User: Which surface of bacterial gluconokinase does this 63-residue minibinder cover?

Target: MIYIVMGVSGSGKSTVGDLLSKELSLPFYDADDFHFPESIEKMAKGIPLTDDDRNPWLSLLAINIAQWEAKGGAVLACSALKESYRDILRSTTENVVQFIYLKGTQALLATRLRSRSSHFMPESLLESQLSTLEPPEQAITVLLDNTLENIIFEILKEINQ

Starting binder: SRREEVDATIARLEKIAEKTGRSEAMTPEEFADLLDVLRIIRENPDVLLLRDQRDIFFDQFFQ

Expert: It covers a mixed surface of the target: the loop around Ser9, an acidic cluster of Asp30, Asp32 and Asp33, a largely nonpolar patch around Met43 and Leu49, and the loop carrying Phe120. The binder's third helix supplies most of the contacts. All structures and binding outcomes here come from a model, and none is measured. Each mutant is compared with the parent, meaning the best design so far.

User: What does editing binder Phe61 to Ile do?

Expert: The mutant is less likely to bind, by the model. In the parent, Phe61 sits at the end of the third helix, resting against target Met43 and Leu49, and its backbone hydrogen-bonds to that of Leu49. Ile is also hydrophobic, but shorter and branched near the backbone, so it may cover this patch poorly. The mutant has no reliable predicted placement, leaving its contacts unknown.

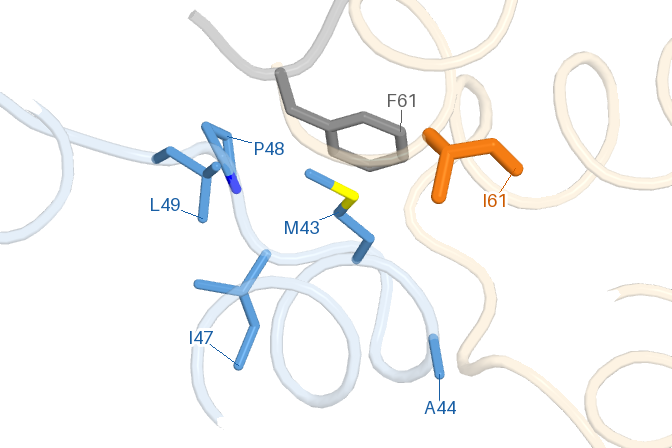
Binder Phe61 to Ile, with the old side chain in gray, the new one in orange, and target residues including Met43 and Leu49 in blue. Here and below, any dashes link polar atoms that lie close in one sampled model; only those that persist from model to model count as bonds in the text.

User: And Phe61 to Leu?

Expert: This edit is also predicted to be deleterious. Leu suits a helix better than Ile does, yet the binder's position is again uncertain. That suggests the trouble lies in losing the broad ring against target Met43 and Leu49.

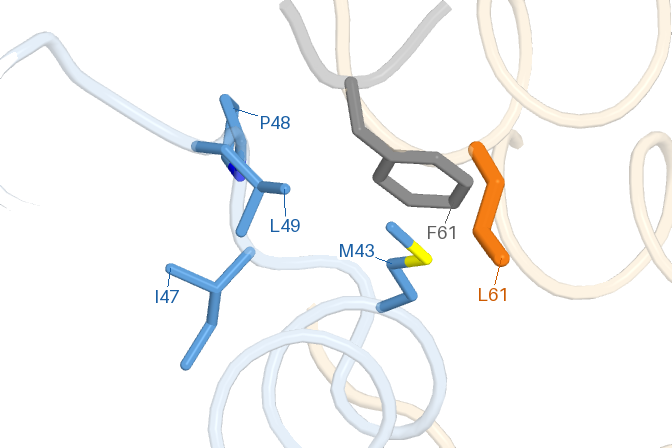
Binder Phe61 to Leu, beside target Met43, Ile47, Pro48 and Leu49.

User: How about Phe61 to Glu?

Expert: The modelled interface deteriorates, and no dependable arrangement emerges. Glu would bring a carboxylate, which prefers water, to the nonpolar side chains of target Met43 and Leu49, probably a poor exchange for the ring. Phe61 stays.

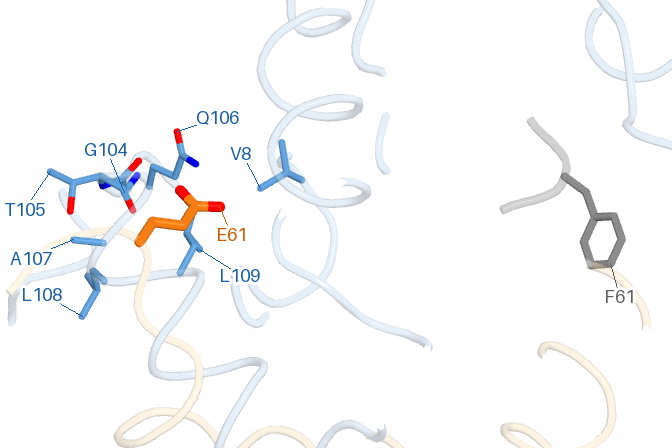
Binder Phe61 to Glu, shown with target Val8 and the stretch from Gly104 to Leu109.

User: One turn back along that helix, what comes of Phe58 to Leu?

Expert: Binding becomes less likely, by the model. Binder Phe58 lies across target Asp32, His35 and Met43, spanning the edge of the acidic cluster and the nonpolar patch. The smaller Leu may be unable to reach across, though the mutant's placement is too uncertain to show it.

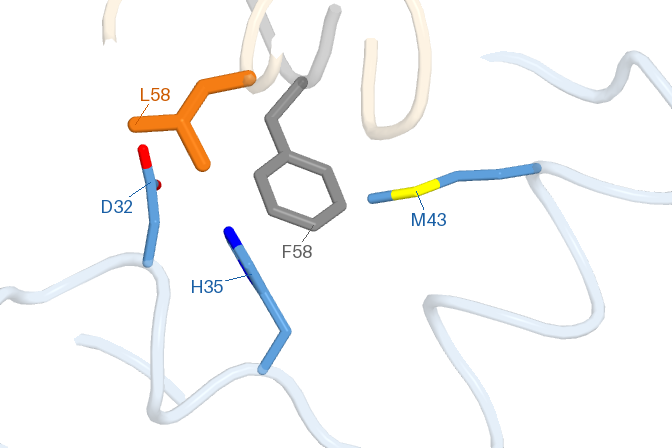
Binder Phe58 to Leu, near target Asp32, His35 and Met43.

User: In the binder's first helix, what about Ala17 to Leu?

Expert: It is predicted to be neutral. Leu rests against target Phe120, as Ala does. Elsewhere, binder Phe57 and Phe62 pick up target Met43, and binder Asp59 hydrogen-bonds to target Ser79, but these additions bring no clear advantage. The starting design remains the parent.

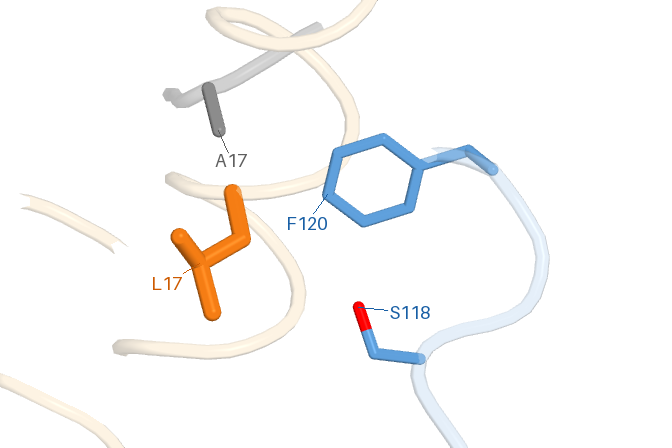
Binder Ala17 to Leu, with target Ser118 and Phe120.

User: And Ala17 to Ile?

Expert: The modelled interface improves, and this mutant becomes the parent. Ile17 keeps the contact with target Phe120. Binder Gln53 gains a hydrogen bond to the backbone of target Arg116, while binder Phe57 and Asp59 settle against target Met43 and Leu125, respectively. Binder Ile56 leaves target Met121, and binder Phe61 loses its backbone bond to target Leu49.

Since Leu is the same size and changes little, the shape of Ile may suit the Phe120 ring better. The contacts alone do not settle that.

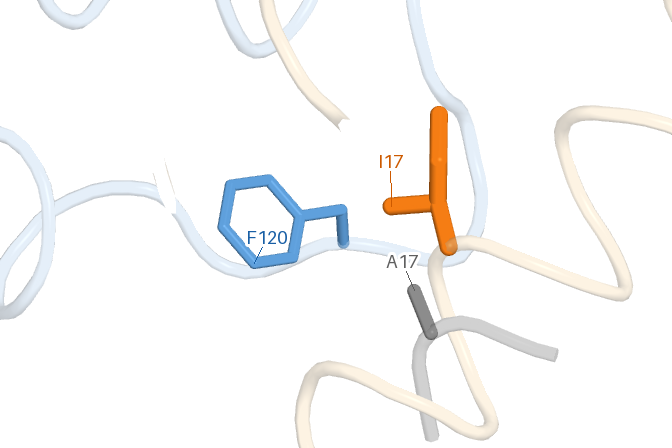
Binder Ala17 to Ile, beside target Phe120.

User: What happens with Asp52 to Glu, in the third helix?

Expert: The mutant is about as likely to bind as the parent, by the model, so Asp52 stays. Asp already forms a salt bridge with target Arg116; the longer Glu keeps it and hydrogen-bonds to target Thr15, but no longer lies snugly against the arginine. Other contacts are traded: binder Arg51 gains a salt bridge with target Asp30, for example, while binder Gln53 loses its bond to Arg116. The gains and losses may cancel.

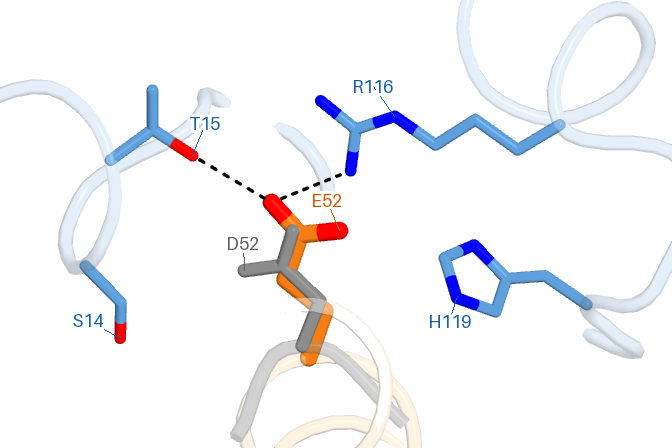
Binder Asp52 to Glu, among target Ser14, Thr15, Arg116 and His119.

User: What about Ser23 to Gly, in the loop after the first helix?

Expert: That is predicted to be strongly deleterious, with no trustworthy placement on the target. Binder Ser23 has no consistent target contact, so lost contacts do not explain it. Glycine allows extra backbone freedom and might loosen the loop that presents binder Ala25 and Met26 to target Lys45 and Ala44.

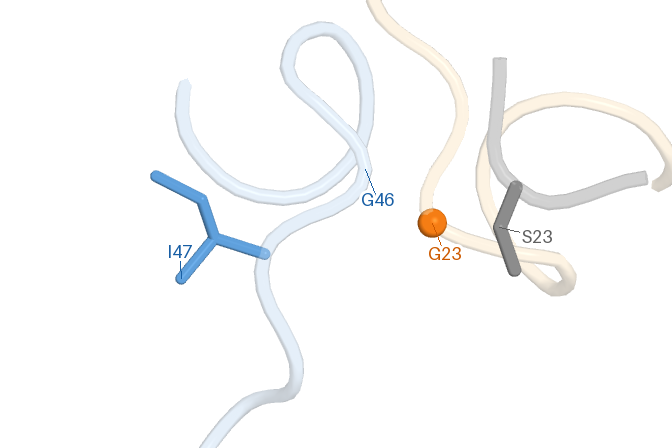
Binder Ser23 to Gly, with target Gly46 and Ile47.

User: How does Ile17 to Glu fare?

Expert: By the model, it is far less likely to bind. The parent's Ile17 leans on target Phe120, whereas the mutant cannot be positioned with confidence. Ala, Leu and Ile are all accommodated here, which suggests that the ring needs a nonpolar neighbour.

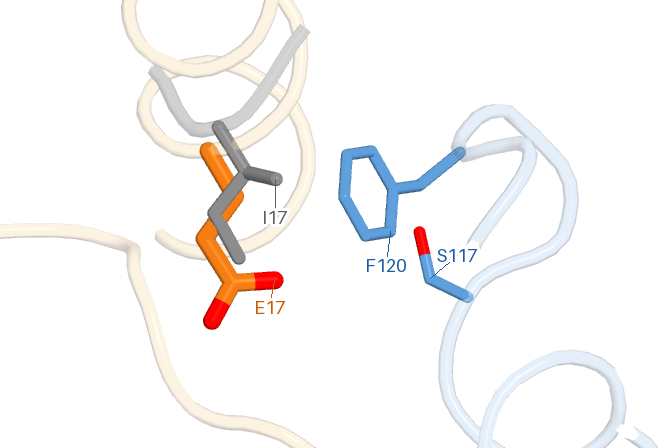
Binder Ile17 to Glu, near target Ser117 and Phe120.

User: In the second helix, what does Leu34 to Asp do?

Expert: The modelled interface deteriorates sharply, leaving the arrangement unresolved. Binder Leu34 only grazes target Ile40, which seems too little to explain so large an effect. Asp is charged and a poor helix former, so it may disturb the binder's own fold.

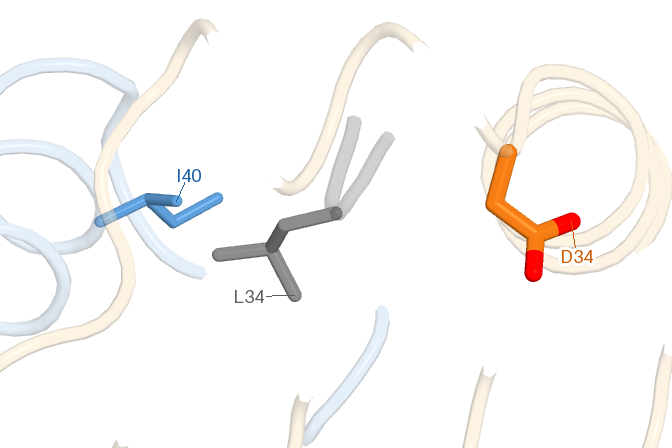
Binder Leu34 to Asp, beside target Ile40.

User: And Gln63 to Ser, at the binder's C-terminus?

Expert: The prediction is neutral, and the edit is not kept. Gln63 rests on target Thr132, while the shorter Ser only brushes Thr132 and Ser128. Binder Glu14 and Glu18 gain contact with target Phe120, and binder Asp55 loses both a hydrogen bond to target Ser14 and an unfavorable approach to target Asp30. The terminal side chain appears to matter little.

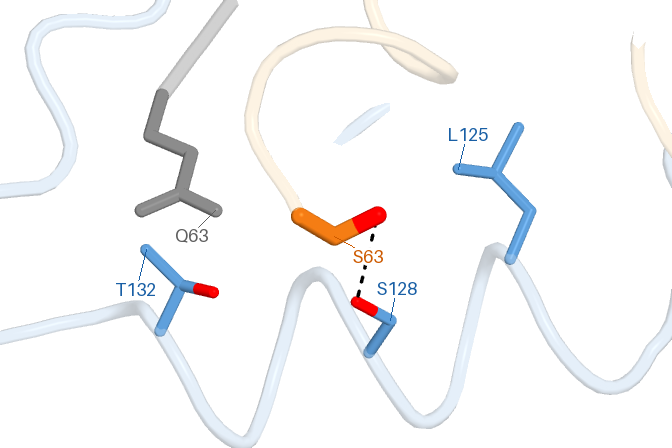
Binder Gln63 to Ser, with target Leu125, Ser128 and Thr132.

User: Back in the third helix, what about Asp59 to His?

Expert: This mutant is much less likely to bind, by the model. Binder Asp59 hydrogen-bonds to target Ser9 and fits among Ser9, Leu125 and Gln129. His removes the negative charge and adds a bulky ring. Either could matter, and there is no reliable mutant complex to distinguish them.

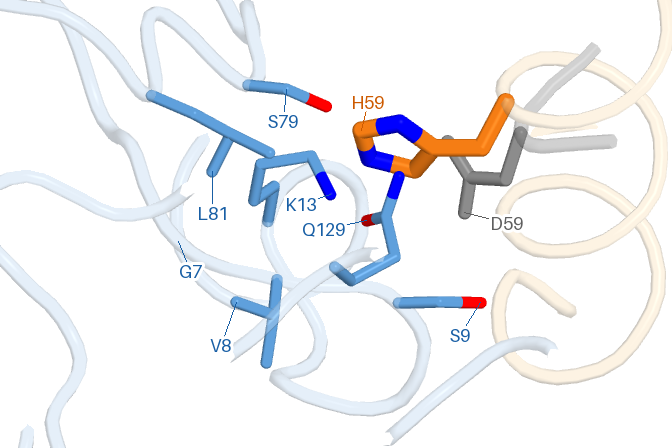
Binder Asp59 to His, with target residues including Ser9, Lys13, Ser79 and Gln129.

User: What of Asp59 to Leu?

Expert: It too is predicted to be highly deleterious, with the binder's placement in doubt. The Leu side chain cannot hydrogen-bond to target Ser9, and it adds nonpolar bulk beside target Gln129, where there may be little room.

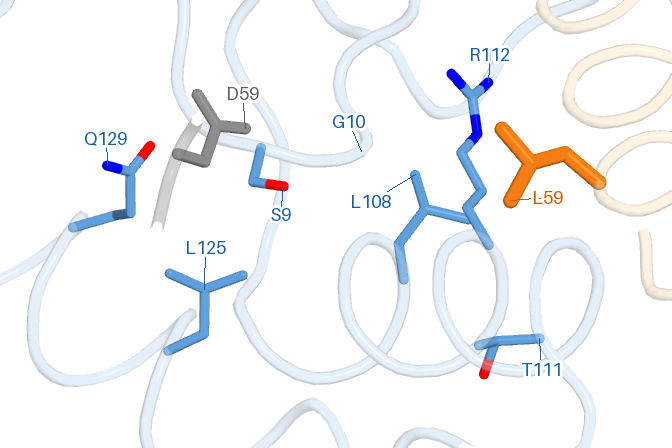
Binder Asp59 to Leu, with target residues including Ser9, Arg112, Leu125 and Gln129.

User: What follows from binder Arg54 to Asn, in the same helix?

Expert: The modelled interface deteriorates. Binder Arg54 forms salt bridges with target Asp30 and Asp33 and lies along Asp32, whereas the short, neutral Asn scarcely reaches Asp32. Among other shifts, binder Asp55 gains a salt bridge with target Lys13, but that apparently cannot replace a long, positive side chain at the acidic cluster.

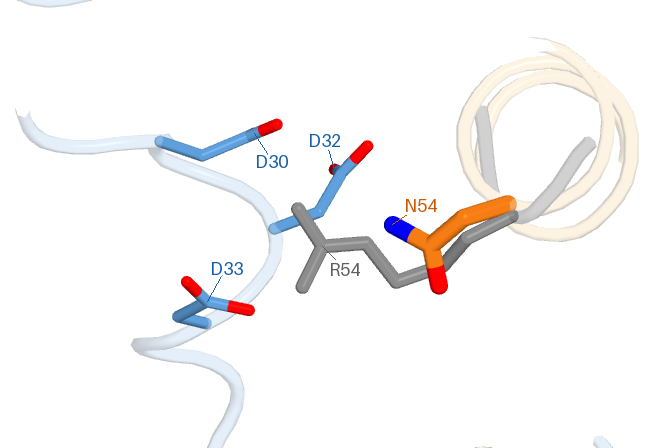
Binder Arg54 to Asn, facing target Asp30, Asp32 and Asp33.

User: How does Phe61 to Trp compare with the parent?

Expert: It is less likely to bind, by the model, and its contacts cannot be assigned reliably. Trp is aromatic, but its larger ring system may not fit where Phe meets target Met43 and Leu49. Taken with Ile, Leu and Glu, this suggests a preference for the particular size and shape of Phe.

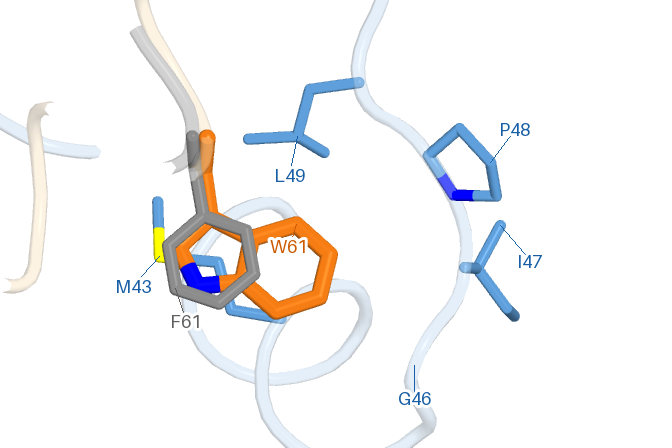
Binder Phe61 to Trp, near target Met43 and the stretch from Gly46 to Leu49.

User: And Asp59 to Gly?

Expert: The modelled interface improves greatly, making this mutant, with Ile17 and Gly59, the parent. The Asp side chain's contacts with target Ser9 and Leu125 disappear, and the Gly backbone hydrogen-bonds to target Gln129. Binder Asp55 takes over Ser9, bonding through both backbone and side chain, though it gives up target Ser14. Binder Glu18 gains target Phe120, while binder Asp52 and Gln53 lose contacts with target Arg116.

Glycine usually destabilizes a helix, so the result suggests that space matters more here. Removing the side chain may let the helix seat closer, which also fits the results for the bulkier His and Leu.

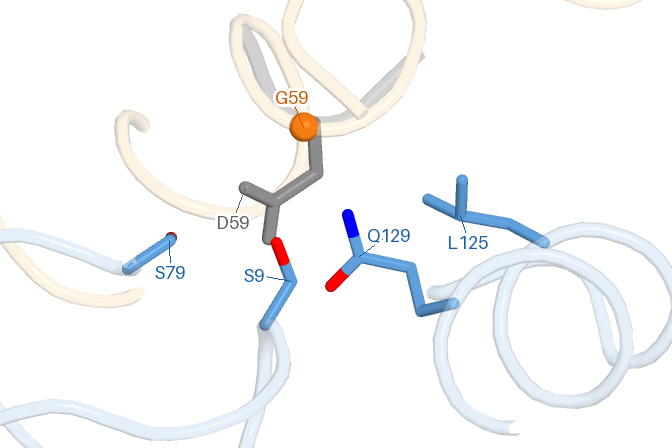
Binder Asp59 to Gly, among target Ser9, Ser79, Leu125 and Gln129.

User: Just past the third helix, what does Phe62 to Met do?

Expert: The edit is predicted to be neutral, so Phe62 stays. Its ring touches the target's His35, Ser39, Met43, Leu49, Arg54 and Trp57. Met retains only His35 and Trp57, and binder Arg51 slips off target Phe28. The contacts do not explain why this costs so little; perhaps a flexible hydrophobic chain fills the part of the pocket that matters most.

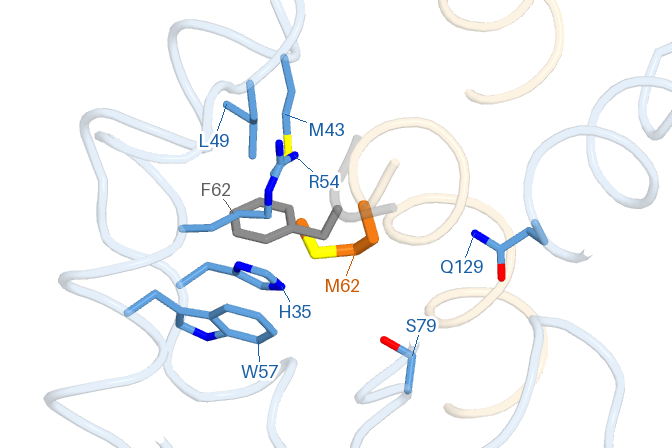
Binder Phe62 to Met, with target residues including His35, Met43, Leu49 and Trp57.

User: What about Phe58 to Asp?

Expert: Binding is far less likely, by the model, and no convincing complex emerges. The edit removes the ring from target Asp32, His35 and Met43 and would put a negative charge beside Asp32. Repulsion on top of lost packing is a plausible cause.

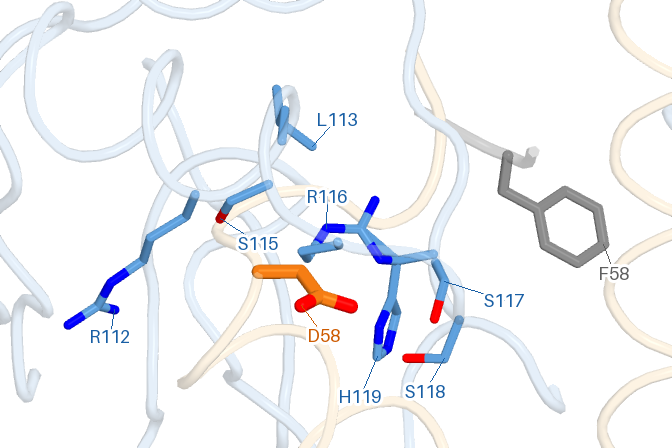
Binder Phe58 to Asp, shown with target residues including Arg112, Leu113, Arg116 and His119.

User: What does Asp52 to Glu do in the current parent?

Expert: Here it is predicted to be beneficial, and it is carried forward. In this parent, Asp52 hydrogen-bonds to target Thr15 and touches His119, but lacks the salt bridge with Arg116. Glu gives up His119 and holds Thr15 and Arg116 together, while binder Arg51 gains a salt bridge with target Asp33.

In the parent with Asp59, the Arg116 bridge is already present. The extra length of Glu therefore seems useful only once Gly59 has changed how the helix sits.

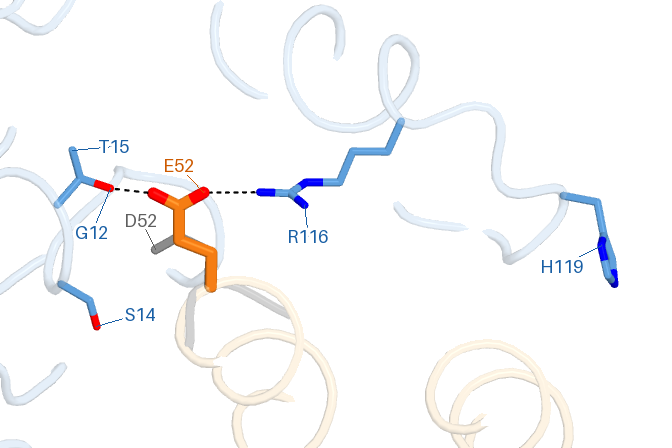
Binder Asp52 to Glu, among target Gly12, Ser14, Thr15, Arg116 and His119.

User: Which design ranks best overall?

Expert: It combines Ala17 to Ile, Asp52 to Glu and Asp59 to Gly. By the model, it is far more likely to bind than the starting design, and its interface is predicted with confidence.

Best design: SRREEVDATIARLEKIIEKTGRSEAMTPEEFADLLDVLRIIRENPDVLLLREQRDIFFGQFFQ

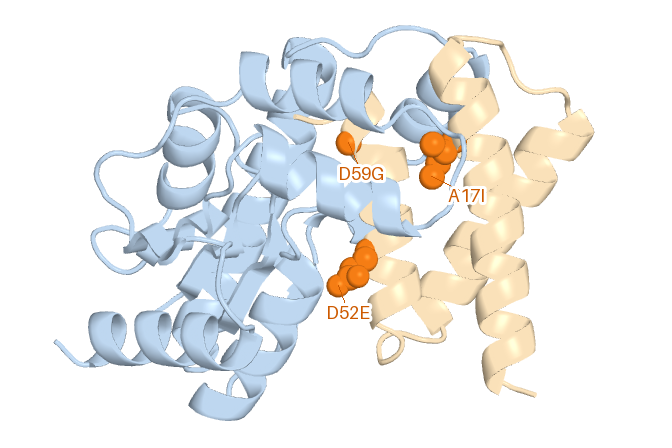
The whole final complex, with the target in pale blue, the binder in pale orange, and side chains that differ from the start as orange spheres.

User: What does this target want from a binder?

Expert: The predictions favor a third helix with Phe58 and Phe61 on the patch around target Met43, followed by a hydrophobic residue at 62, where Phe and Met both serve. They favor Gly at binder position 59, near target Ser9 and Gln129. Charges should be complementary: binder Arg54, joined by Arg51, faces target Asp30 and Asp33, and with Gly59 present, binder Glu52 spans target Thr15 and Arg116. On the first helix, Ile17 is the preferred partner for target Phe120 among those compared.

The predictions disfavor replacing the rings at binder positions 58 and 61, adding bulk at 59, shortening and neutralizing 54, or putting an acid at 17. They also favor keeping binder Ser23 and Leu34, which hardly meet the target but may hold the binder in shape.